Client: The target is a bacterial DUF433 domain-containing protein. Where does my antibody Fv meet it?

Target: MKFDRITFDPLVMGGKPCIRGMRITVGMIVGLIASGVNKEEILKLYPYLEPEDIDQALAYAAWRAEEIEISEVESKKVA

Starting Fv: VH: DVQLQESGPSLVKPSQTLSLTCSVTGDSMGFQDWSWIRKFPGNRLEYMGYVLSEESTYYNPSLKSRISITRDTSKNQYYLDLNSVTTEDTATYYCANMDNFYWGQGTLVTVSA VL: DIVLTQSPATLSVTPGNSVSLSCRASQSVSKYLHWYQQKSHESPRLLIKYTSTLESGIPSRFSGSGSGTDFTLSINSVETEDFGMYFCQQFLQDPLTFGGGTKLEIK

Consultant: Mostly on loops bearing Leu11 to Lys16, Arg20 to Ile24, Tyr46 and Tyr48, plus a helix face around Met28. Binder residues carry VH or VL, all others are the target's, and numbering is sequential along each chain. Every structure and binding effect here is computed, and none has been tested experimentally.

Client: Does VH Y58K + VL D94L make this a better binder?

Consultant: No, a far worse one is predicted. VH Tyr58 only grazes Gly14, but VL Asp94 hydrogen-bonds to the backbone of Leu11, Met13 and Gly14 and forms a salt bridge with Arg23. Leucine's side chain can do neither, which is the likely cost, though the variant cannot be placed reliably.

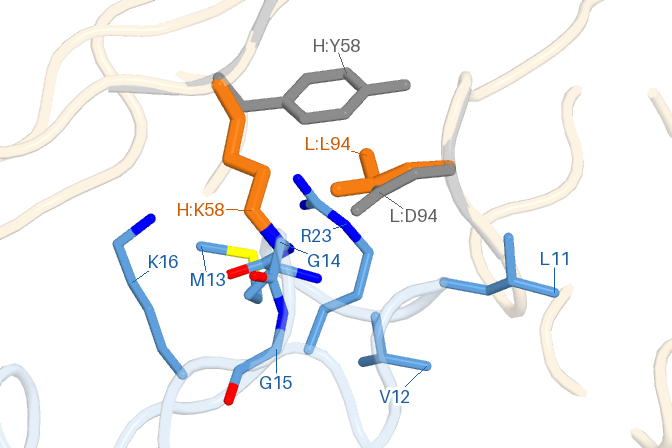
VH Y58K + VL D94L laid onto the earlier pose, with old side chains gray, new ones orange, and target Leu11 to Lys16 and Arg23 blue. Each close-up shows one of several predicted models, with close polar atoms joined by dashes; the text goes by what most predictions agree on, which may be fewer bonds.

Client: Before I order VH G30R, does it hurt binding?

Consultant: No, it is predicted to help. Glycine has no lasting contact, whereas arginine lies against Leu32 and Val37, presumably using its long hydrocarbon stem. This design becomes the current lead.

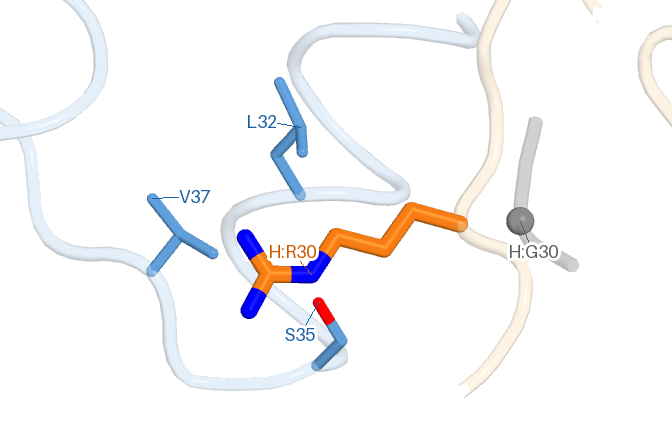
VH G30R with target Leu32, Ser35 and Val37.

Client: Is complex formation favoured or disfavoured by VH R30Y + VL Y50V?

Consultant: Strongly disfavoured in the model. VH Tyr30 keeps Leu32 but loses Val37, VL Val50 offers Tyr48 a smaller surface, and VH Asp99 loses its hydrogen bond to Tyr46. Either mutation could be responsible.

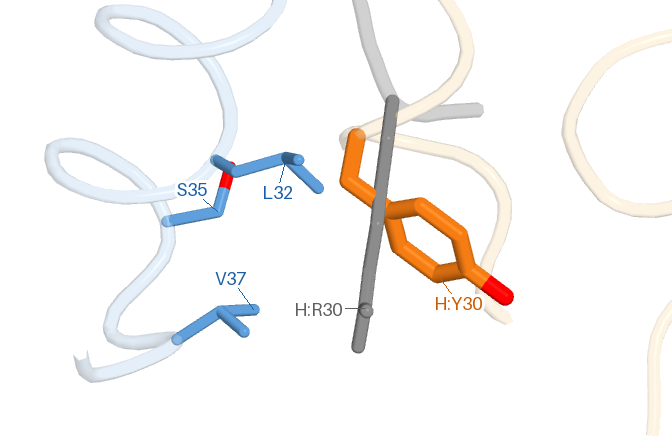
VH R30Y with target Leu32, Ser35 and Val37.

Client: Does VH F31Y improve the current lead?

Consultant: No, predicted binding is worse. The ring still rests on Gly31 and adds Met28, so the contacts don't explain it. Perhaps the hydroxyl is costly to bury against this helix.

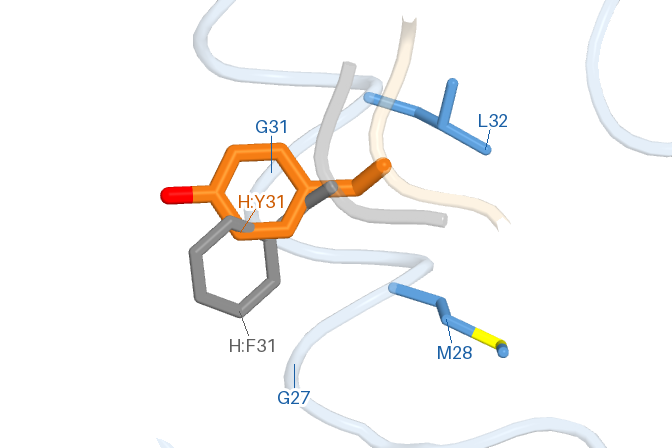
VH F31Y with target Gly27, Met28, Gly31 and Leu32.

Client: Would ordering VH S56D + VL L92K cost me any binding?

Consultant: No, it is expected to help, and this becomes the current lead. VH Ser56 only brushes Lys16, while aspartate forms a salt bridge with it. VL position 92 stays marginal, near Val12. The bridge is a plausible cause, but the mutations aren't separated.

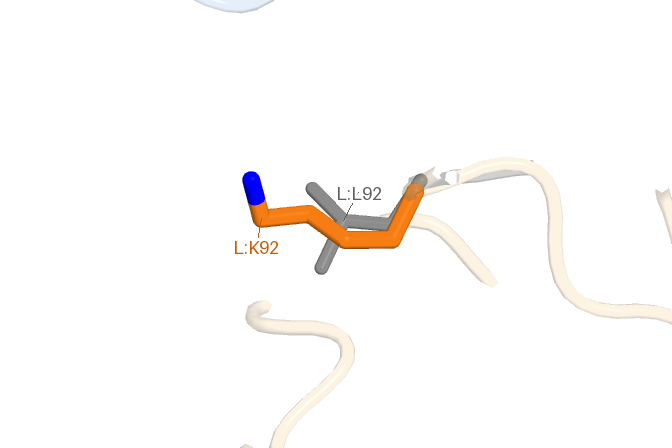
VL L92K, with no target residue close enough to draw.

Client: Is the complex favoured by VL T53Y + VL L96E?

Consultant: No, it is computed to be heavily disfavoured. VL Glu96 adds a salt bridge to the packing leucine had with Arg23, but VL Tyr53 trades a hydrogen bond to Tyr48 for contact with Pro47. That loss, or burying another acid near VL Asp94, may outweigh the bridge.

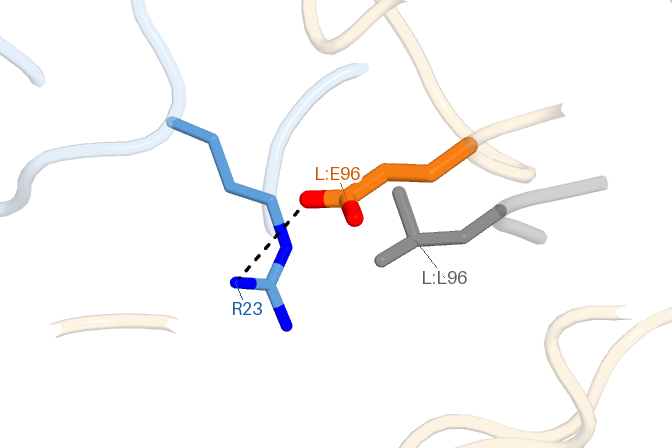
VL L96E with target Arg23.

Client: Does VH D99L + VL Y32F make a better binder?

Consultant: Yes, by prediction, and it becomes the current lead. VH Leu99 reaches Ile24 as well as Tyr46, VL Phe32 adds Gly21 to Met22, and VH Asn100 gains a hydrogen bond to Tyr46. Both mutations remove polar groups, which probably suits this largely nonpolar patch.

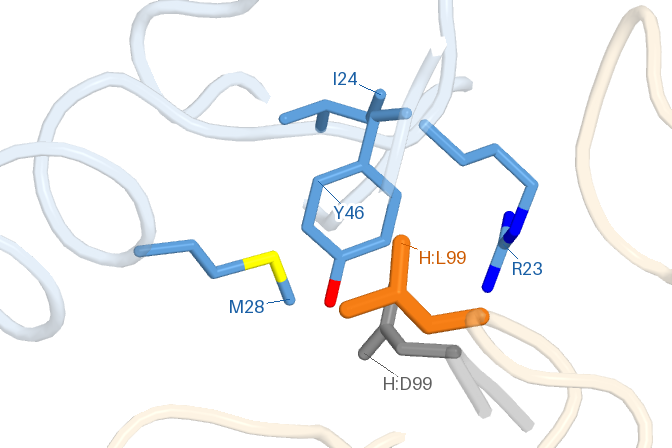
VH D99L with target Arg23, Ile24, Met28 and Tyr46.

Client: Before VH M98D + VL F91S goes on the order sheet, does it hurt?

Consultant: Yes, predicted binding suffers. VH Met98 has no stable target contact, and aspartate merely skims Arg23, as both residues do at VL position 91. Meanwhile, VH Asp33 loses its salt bridge with Arg23.

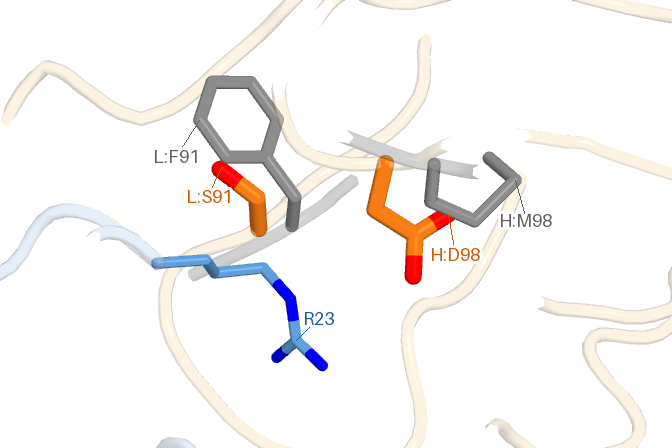
VH M98D + VL F91S with target Arg23.

Client: Is complex formation favoured or disfavoured by VL F91S alone?

Consultant: Neither, in the model, so it isn't kept. Serine hardly meets Arg23, like phenylalanine, and contacts elsewhere are both gained and lost. That points to VH M98D as the liability in the previous pair.

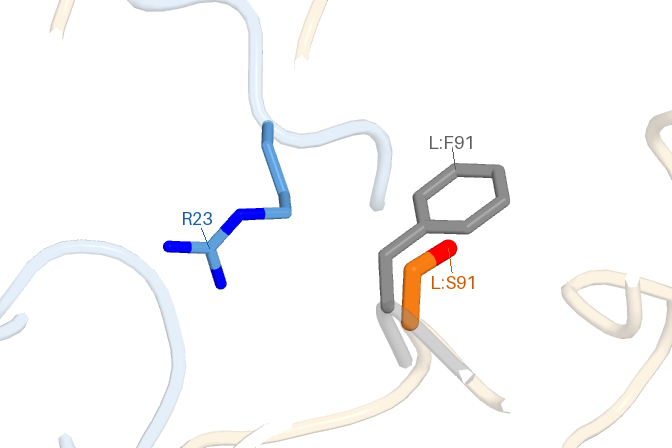
VL F91S with target Arg23.

Client: Does VH S53A + VH M98D improve binding?

Consultant: No, it is predicted to be far worse. VH position 53 stays off the target, and VH Asp98 only grazes Arg23. The damage looks indirect: VH Asp33 loses Met13 and its Arg23 bridge, and VH Leu99 loses Ile24.

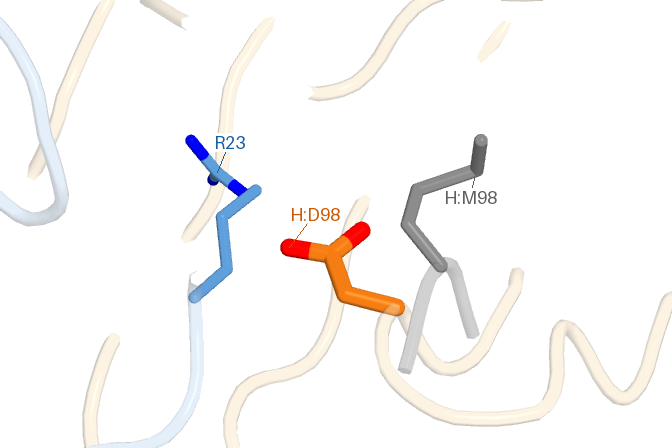
VH M98D with target Arg23.

Client: If I order VH Q32E + VH M98D, does binding suffer?

Consultant: Yes, severely, by prediction. VH position 32 still just brushes Met28 and VH position 98 has no settled contact, while the VH Asp33 contact with Met13 and the VH Asn100 bond to Tyr46 disappear. Methionine may be supporting the binding loops from within.

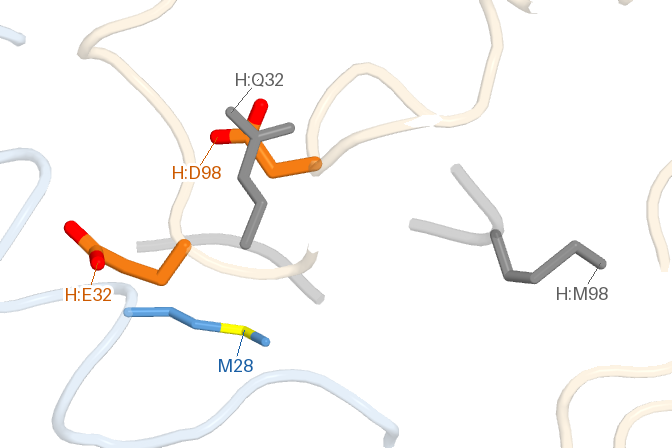
VH Q32E + VH M98D with target Met28.

Client: Does VH E54D + VL T51A favour or disfavour the complex?

Consultant: Neither; the prediction is about level, and the current lead stays. Neither original residue engages the target, nor does the alanine. VH Asp54 gains a salt bridge with Lys16 while VH Asp33 loses its own with Arg23, so gains and losses may cancel.

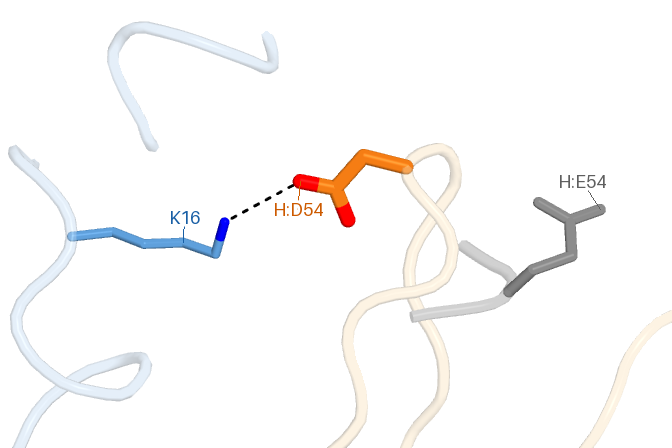
VH E54D with target Lys16, the old binder laid onto the new pose.

Client: Is the binder better with VH Q32E + VH E54D?

Consultant: No, it is modelled as worse. VH Glu32 sits closer against Met28 and VH Asp54 pairs with Lys16, but VH Asp33 loses Met13, Met28 and its Arg23 bridge. Since VH E54D is tolerated in the previous design, suspicion falls on VH Q32E.

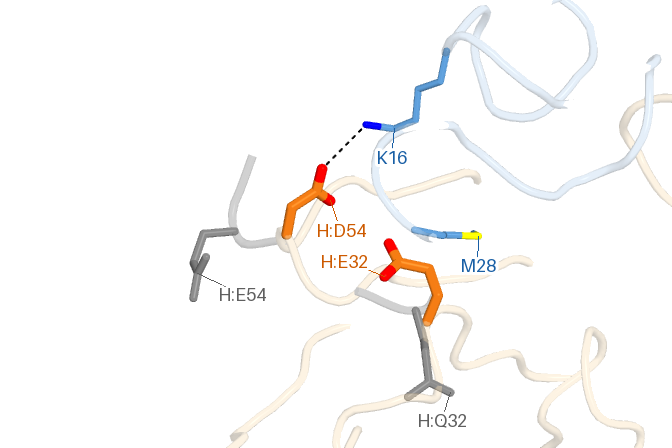
VH Q32E + VH E54D with target Lys16 and Met28.

Client: Before I order VH L52D + VH M98D, does it weaken binding?

Consultant: Yes, that is the prediction. VH position 52 swaps packing against Lys16 for a salt bridge, and VH Glu54 joins in. Yet VH Asp98 makes only glancing contacts, and VH Asp33 again loses both methionines and its Arg23 bridge.

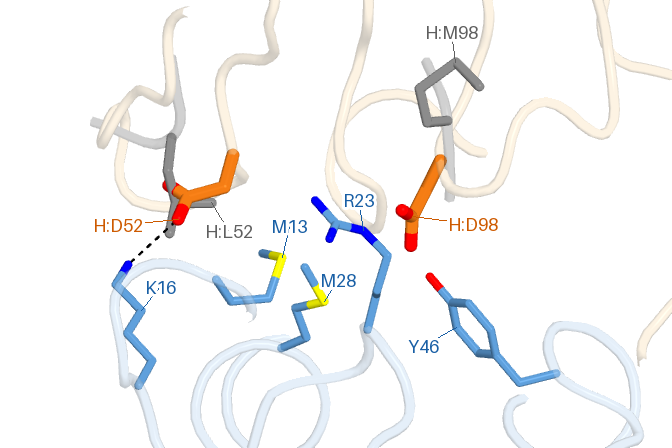
VH L52D + VH M98D with target Met13, Lys16, Arg23, Met28 and Tyr46.

Client: Is the complex favoured by VH L52D on its own?

Consultant: No, disfavoured in the model. The Lys16 bridge forms, but VH Asp33 loses Met28 and VL Tyr50 loses Met22. Lys16 already has VH Asp56 as a partner, so leucine's packing is probably worth more than another charge.

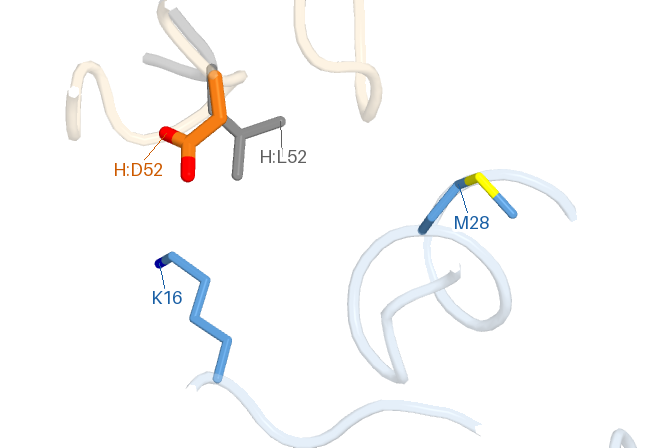
VH L52D with target Lys16 and Met28.

Client: Does VH E54D + VH M98D give a better binder?

Consultant: No, a worse one is expected. VH Asp54 reaches Lys16 and VH Asp98 finds no steady partner, while VH Phe31 leaves Gly31 and the VH Asp33 bridge to Arg23 breaks. The neutral VH E54D design shares those losses, so they alone don't explain the drop.

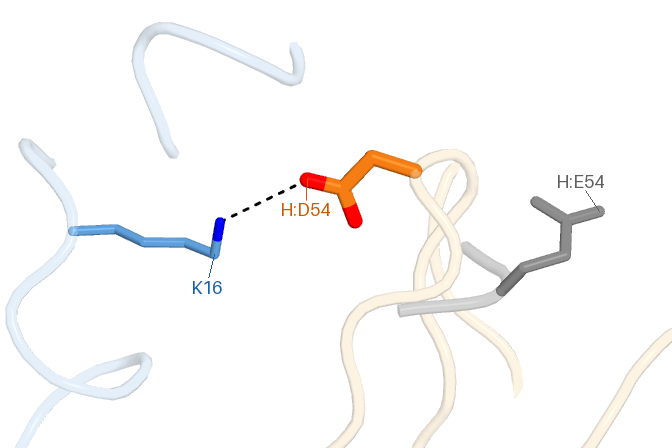
VH E54D with target Lys16, the old binder laid onto the new pose.

Client: Would VH R30L + VH F31L hurt binding if I ordered it?

Consultant: Yes, predicted binding falls. VH Leu30 meets Leu45, where arginine only skims Ser35, but VH Leu31 gives up the ring's contact with Gly31, and VH Asp33 loses packing and its bridge. A flat ring may fit better over the backbone that glycine leaves exposed.

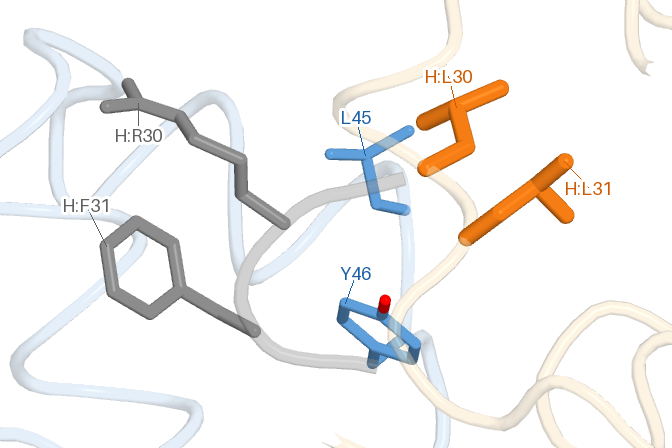
VH R30L + VH F31L with target Leu45 and Tyr46, the old binder laid onto the new pose.

Client: Which design is best overall?

Consultant: The one carrying VH G30R + VH S56D + VH D99L + VL Y32F + VL L92K. It is predicted to bind far better than the start, with a confidently modelled interface.

Its sequence: VH: DVQLQESGPSLVKPSQTLSLTCSVTGDSMRFQDWSWIRKFPGNRLEYMGYVLSEEDTYYNPSLKSRISITRDTSKNQYYLDLNSVTTEDTATYYCANMLNFYWGQGTLVTVSA VL: DIVLTQSPATLSVTPGNSVSLSCRASQSVSKFLHWYQQKSHESPRLLIKYTSTLESGIPSRFSGSGSGTDFTLSINSVETEDFGMYFCQQFKQDPLTFGGGTKLEIK

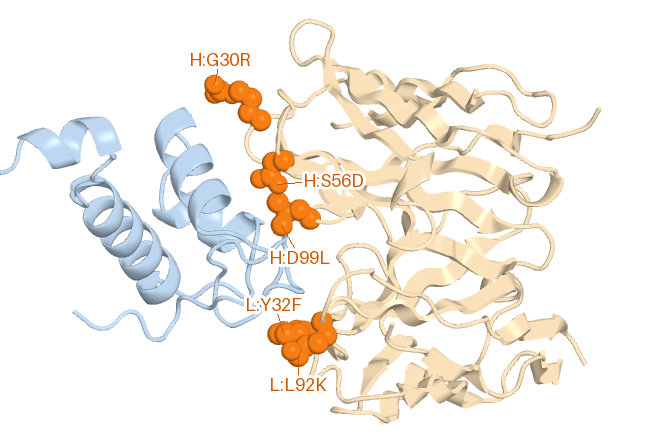
The whole final complex, target pale blue and binder pale orange, with side chains that differ from the start as orange spheres.

Client: So what does this target want from a binder?

Consultant: The predictions favour well-placed acids amid nonpolar packing. VH Asp33 and VL Asp94 pair with Arg23, with VL Asp94 also holding the backbone of Leu11 and Met13. Lys16 suits an acid at VH position 56 alongside VH Leu52.

Around these, they favour VH Phe31 over Gly31, VH Tyr50 on Met13, VH Leu99 against Ile24 and Tyr46, VL Phe32 on Met22, and VL Tyr50 and VL Thr53 at Tyr48. Arginine is preferred at VH position 30, although its contacts fade in later designs.

They argue against acids at VH positions 52 and 98, and probably VH position 32, and against tyrosine in place of VH Phe31. An extra salt bridge is no guarantee of better predicted binding, and a residue with no steady target contact, such as VH Met98, can still be worth keeping.